We start with a nanobody of 122 residues and its target, a DUF1311 domain-containing protein from Arcobacteraceae. How does one sit on the other? The modelling cannot place it reliably, so we begin without contacts to lean on. Every structure and every shift in binding here is computed, not measured.

Here is the target: MKKIVFTLGMLISLNLFAFENKDIDTFLKLESFETVEKFESYINKYTQECLDNGFGGTGSIPCFVSYELWDKELNIYYRKLMSKLTAKEKELLKESQKKWLESRDKTIEFNSLMLDKNYDQEGTMFLLDRANVADSDISEIIKNRALYLKNWYDKLNNR

And here is the starting nanobody: EVKLVESGGGLVQPGGSLRLSCAASGFTSGIPAMAWYRQTPGKQRDLVADIARDGVAYYGDSVKGRFTISRDNTKNTVYLQMNSLKPEDTAVYYCTALGPSGNPGRGFKPSWGQGTQVTVSS

Computed backbone of the complex, before any changes:
Amino acid sequence: MKKIVFTLGMLISLNLFAFENKDIDTFLKLESFETVEKFESYINKYTQECLDNGFGGTGSIPCFVSYELWDKELNIYYRKLMSKLTAKEKELLKESQKKWLESRDKTIEFNSLMLDKNYDQEGTMFLLDRANVADSDISEIIKNRALYLKNWYDKLNNR
Amino acid sequence: EVKLVESGGGLVQPGGSLRLSCAASGFTSGIPAMAWYRQTPGKQRDLVADIARDGVAYYGDSVKGRFTISRDNTKNTVYLQMNSLKPEDTAVYYCTALGPSGNPGRGFKPSWGQGTQVTVSS
């Protein structure tokens, strides 16, 4: 008797029972939401579903996407605001953004060192929690800058 | 209202075996990580073993080869099989879980059980 070969549909169904991490480029943008709060609730809902249904342990670290999503929003509103500016205003914002990025990178480095001190216990649960706190700390910094740029864009775009 | 209830502790002779169980309730969905820690008087809690939802386990150096962690995801229960017990294994053993009640974007706090005493006495 020949071996029964599993159909592609059965193999796909087994894979579909496991949660798959979403590609960052497929998330809805901030502009699709009435409020920043609704955008953040959307992110939090994804992360919770990922944590609830994912691999667990360090395999759940990719569930924390807030940093990357706010980095996308930062770039979106930097480009949008630049499109509304005069040449002199563009040069000022470009210099401001360069300095902000340098400060951001040093803040990330400092935060990483401080988290290493605070999360020195053994165990994969502490590695997962470290990743959660790191994402939250850094996303807050990026969010604040992104919203500053968005606020000026909104003012200029509503004239 | 998350609860973790340990059982299976007790008094045992050196070289003996015990099996600890911890049942988790009040979690709304899967638990990403469950673990056993132990504490002796005057010392910090030490990791004994942890286990991810997919069954990947990590052990503290002092228990490798003697202890086995396992979990039943349908019961949200973690087990610790302790073999070749030594007097140095005497401690209060705590179950902990990092679960779905964790809020994304802010620090998780593990939920802890009340502890179960394990005493290995010659």

Numbering runs sequentially along each chain, without an antibody scheme. We compare each mutant with the best design so far, the template.

## Mutant 1

We make three changes, A52G in CDR2 and T96D and F108Y in CDR3, removing a methyl group and adding a charge and a hydroxyl. In this variant, the binder's predicted hold on the target is weaker. Its placement stays uncertain, so no contact explains why.

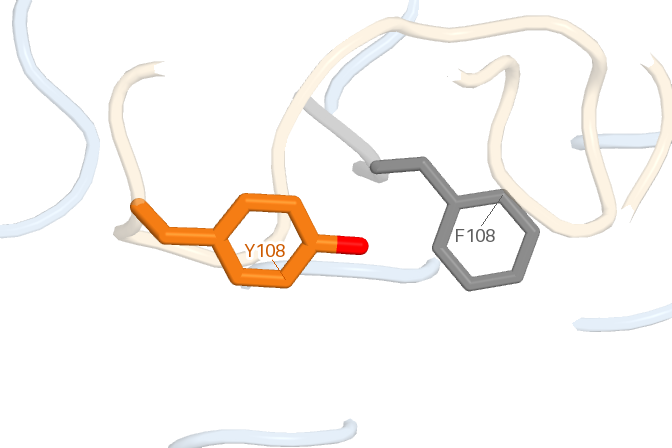
F108Y, with the old side chain gray and the new orange; target residues, blue elsewhere, are too distant to appear. In every panel, a dashed line is a polar contact in that particular model; the text follows the consensus of the predictions, so the two can differ.

## Mutant 2

Back on the starting template, A97V, P104T and R106S give CDR3 two branched side chains and remove a positive charge. The variant's computed affinity decreases. Without a dependable pose, we cannot assign a cause.

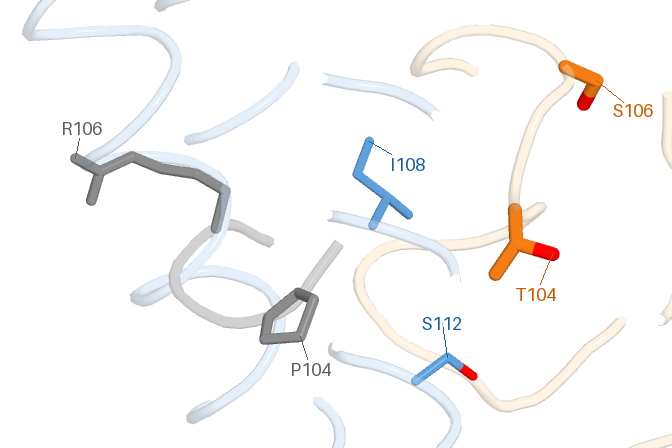
R106S and P104T, with target Ile108 and Ser112.

## Mutant 3

Now G30Y puts an aromatic ring into CDR1, while T96N and P100S make CDR3 more polar. This binder is predicted to engage the target less tightly than the template does, and where it sits remains unclear.

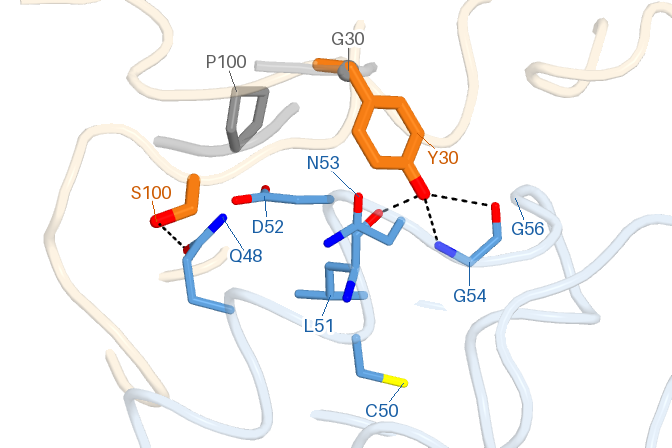
G30Y and P100S, with target residues including Gln48, Leu51 and Asp52.

## Mutant 4

D54N alone neutralizes a CDR2 side chain while roughly keeping its shape. The prediction flags a loss of affinity. The charge may be useful, but we cannot identify a partner for it.

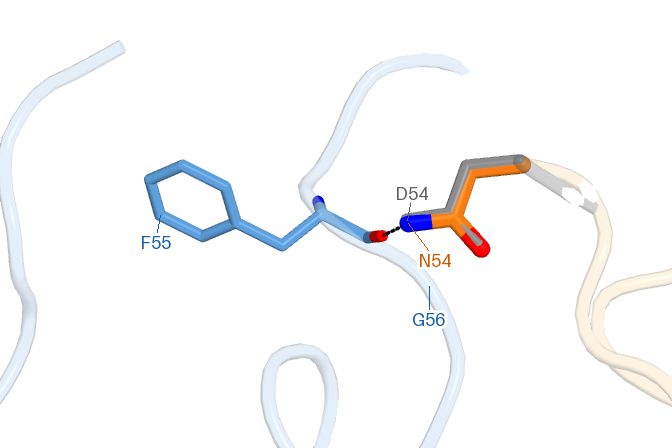
D54N, with target Phe55 and Gly56.

## Mutant 5

G30A adds a methyl group in CDR1, and Y58R trades a ring for a positive charge in CDR2. Our model suggests that the pair hinders recognition. It offers no trustworthy interface to tell us why.

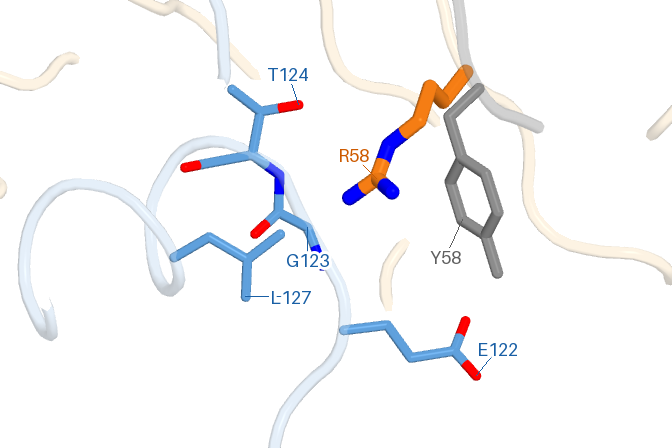
Y58R, with target Glu122, Gly123, Thr124 and Leu127.

## Mutant 6

P32K replaces a rigid CDR1 proline with a flexible, charged lysine. The change seems to hurt predicted binding. Perhaps proline helps shape the loop, though with the pose unresolved that is only a guess.

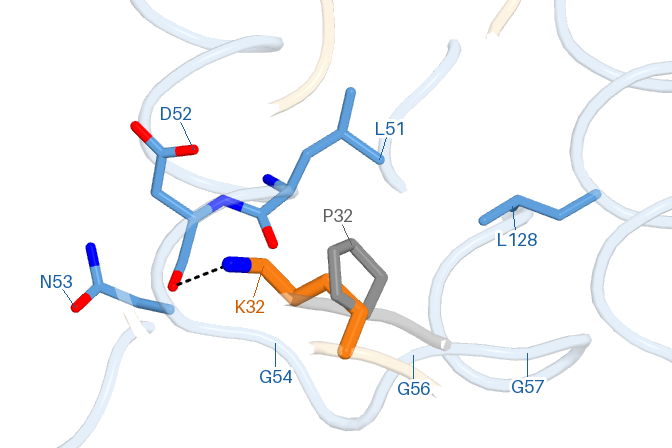
P32K, with target residues including Leu51, Gly57 and Leu128.

## Mutant 7

D50K reverses a charge in CDR2. In this variant, the modelled hold on the target is weaker. Again we have no reliable contacts, and the starting design remains our template.

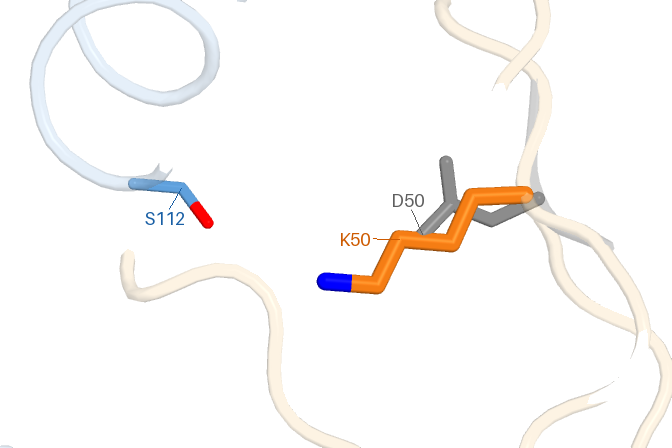
D50K, with target Ser112.

## Mutant 8

R53Q takes an arginine out of CDR2, and G107R puts one into CDR3. Neither old residue has a known partner. The variant's predicted affinity increases greatly, and it becomes the template.

Now we have a pose to read. Binder Arg107 rests against Thr47 on a target helix, while binder Gln53 only grazes target Leu51 and Asp52. Arginine may supply reach that glycine lacks, but the changes arrive together, so neither earns the credit alone.

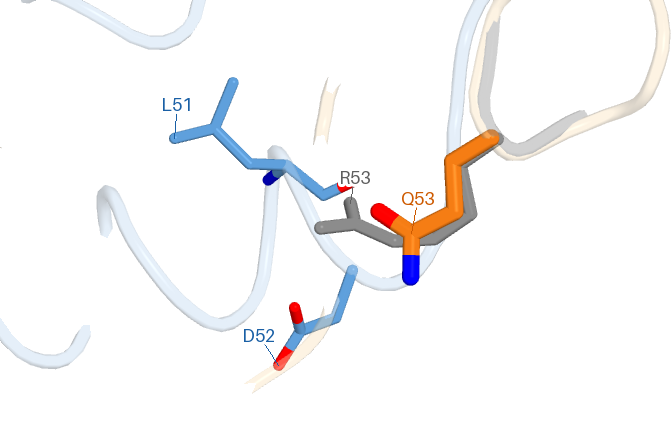
R53Q, with target Leu51 and Asp52.

## Mutant 9

Next come L98I and F108Y in CDR3. Binder Leu98 lies against target Met125, Leu128 and Asp129. Binder Phe108 touches target Leu51, Phe64 and Asn132, and its backbone hydrogen-bonds to that asparagine.

This binder is expected to engage far less tightly than the template does, and it loses its defined pose. Shifting a branch point or adding a hydroxyl may be too much for a snug, largely nonpolar patch; we cannot say which.

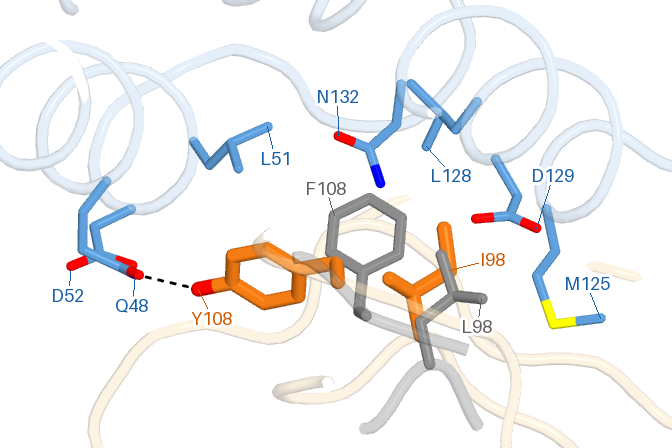
F108Y and L98I, with target residues including Leu51, Met125, Leu128 and Asn132.

## Mutant 10

P32Y replaces a CDR1 proline that just brushes target Leu128, and L98K replaces the CDR3 leucine lying on target Met125, Leu128 and Asp129. The prediction flags a large affinity loss, so the template stays. The binder can no longer be placed with confidence. Burying a charge could be costly, as could a bulky ring in place of proline.

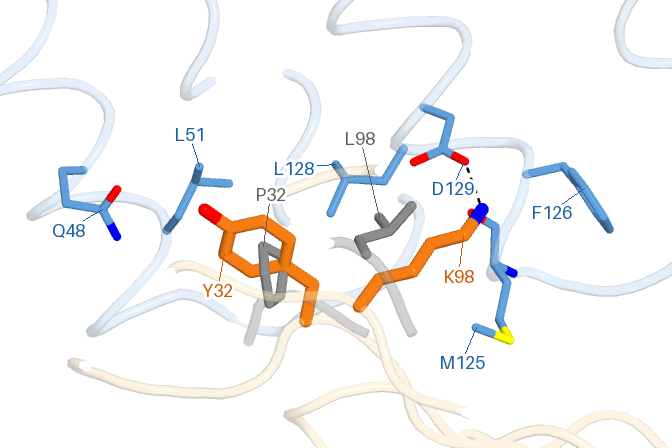
L98K and P32Y, with target residues including Met125, Leu128 and Asp129.

## Mutant 11

F108L changes only the CDR3 ring that touches target Leu51, Phe64 and Asn132. Our model suggests that this enhances recognition, and we carry it forward.

Leucine keeps those partners and the backbone hydrogen bond to target Asn132. Elsewhere, binder Ser29 gains a hydrogen bond to target Gln48. A smaller nonpolar side chain plausibly lets the nanobody settle more comfortably against these helices.

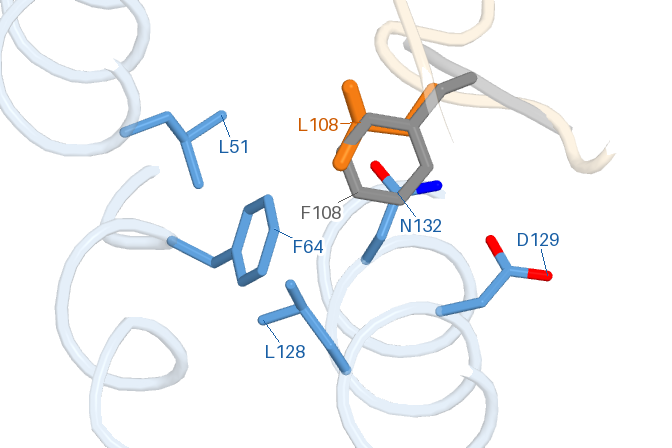
F108L, with target Leu51, Phe64, Leu128, Asp129 and Asn132.

## Mutant 12

Here is Y58R by itself. This CDR2 tyrosine hydrogen-bonds to target Glu122 and lies against both Glu122 and Thr124. The change seems to hurt computed binding, so we keep tyrosine.

You might expect a salt bridge to the glutamate, but arginine instead hydrogen-bonds to target Thr124. Binder Asp50 loses its contact with target Gly123 and its bond to the target's Met125 backbone. Binder Pro110 leaves target Phe126, and both it and binder Trp112 pick up target Met125. The ring probably helps keep this region aligned.

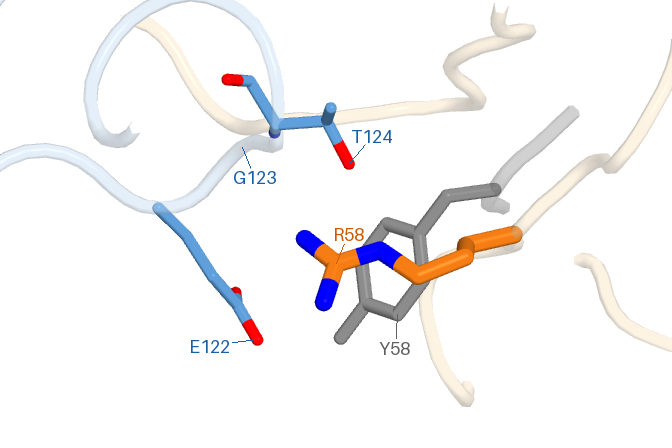
Y58R, with target Glu122, Gly123 and Thr124.

## Mutant 13

Y58Q replaces that same partner of target Glu122 and Thr124, while A35F enlarges a CDR1 alanine in glancing contact with target Met125. In this variant, the predicted hold is much weaker, and we keep neither change. No reliable pose survives. The lost tyrosine, crowding by phenylalanine, or both could be responsible.

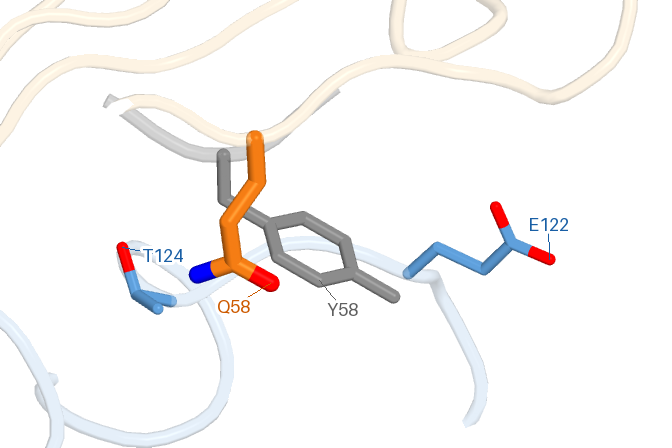
Y58Q, with target Glu122 and Thr124.

## Mutant 14

G30H, Q53R and P100S alter CDR1, CDR2 and CDR3 respectively. Binder Gly30 skims target Asp52, binder Gln53 skims target Leu51 and Asp52, and binder Pro100 has no consistent partner. The variant's modelled affinity increases, and all three changes enter the template.

Binder His30 leans on target Asp52 and hydrogen-bonds to its backbone. Binder Arg53, the starting residue again, hydrogen-bonds to the backbone of target Asp52 and Gly54, touches target Asn53, and pairs backbone to backbone with target Phe55. Binder Ser100 only brushes target Gln48, and binder Arg107 leaves target Thr47. The new bonds where a target helix runs into a loop are a likely benefit, though no change is isolated.

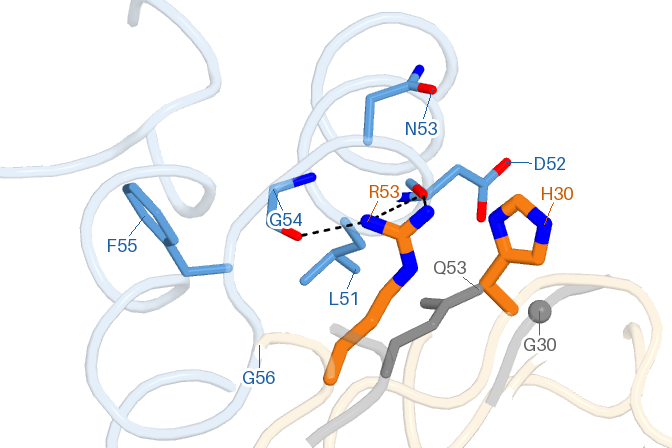
Q53R and G30H, with the target stretch from Leu51 to Gly56.

## Mutant 15

D50T and R107Y each remove a charge. In CDR2, Asp50 touches target Gly123 and Thr124, hydrogen-bonding to that threonine's side chain and to the backbone of target Thr124 and Met125. In CDR3, Arg107 now lies on target Phe64, hydrogen-bonds to target Asn132 and Ser136, and forms a salt bridge with target Asp135.

This binder is predicted to engage far less tightly than the template does. Neither new residue keeps a steady contact, and the pose shifts. Binder Ala33, Arg53 and Tyr58 lose interactions with target Met125, Asp52 and Glu122, respectively. One or both charged residues probably anchor the whole arrangement.

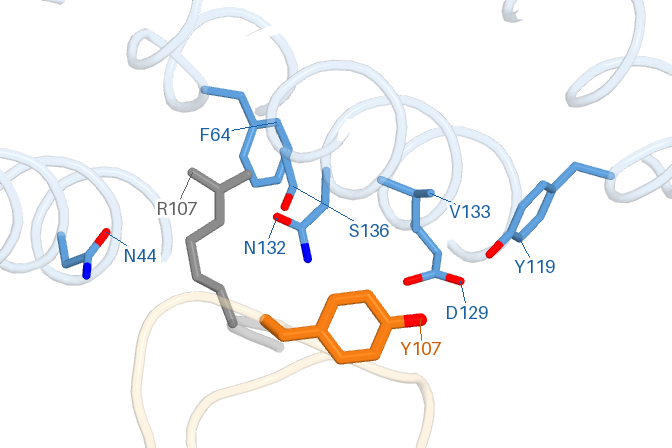
R107Y, with target residues including Phe64, Asn132 and Ser136.

## What the target asks for

Mutant 14 ranks best overall, far above the start, from which it differs by G30H, P100S, G107R and F108L.

Its sequence is: EVKLVESGGGLVQPGGSLRLSCAASGFTSHIPAMAWYRQTPGKQRDLVADIARDGVAYYGDSVKGRFTISRDNTKNTVYLQMNSLKPEDTAVYYCTALGSSGNPGRRLKPSWGQGTQVTVSS

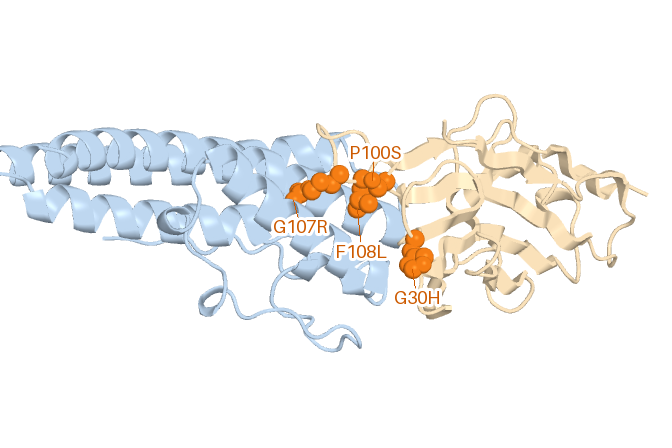
The whole complex, with the target pale blue, the binder pale orange and side chains that differ from the start as orange spheres.

The modelled interface is only moderately certain, and several positions change only in combination, so take these as tendencies. Against target Leu51, Phe64, Met125 and Leu128, the predictions favor nonpolar leucines at binder positions 98 and 108. Beside them they favor long, positive side chains, with binder Arg106 and Arg107 reaching target Asp129 and Asp135.

Along target Glu122 to Met125, they favor a short hydrogen-bond acceptor, binder Asp50, and a ring with a hydroxyl, binder Tyr58. For the target backbone around Asp52 and Gly54, they favor donors, binder His30 and Arg53.

On the binder, they argue against replacing Tyr58, removing both charges at 50 and 107, or combining a changed Leu98 with tyrosine at 32 or 108. The preferred design has a snug nonpolar center, with polar side chains placed where the target can answer them.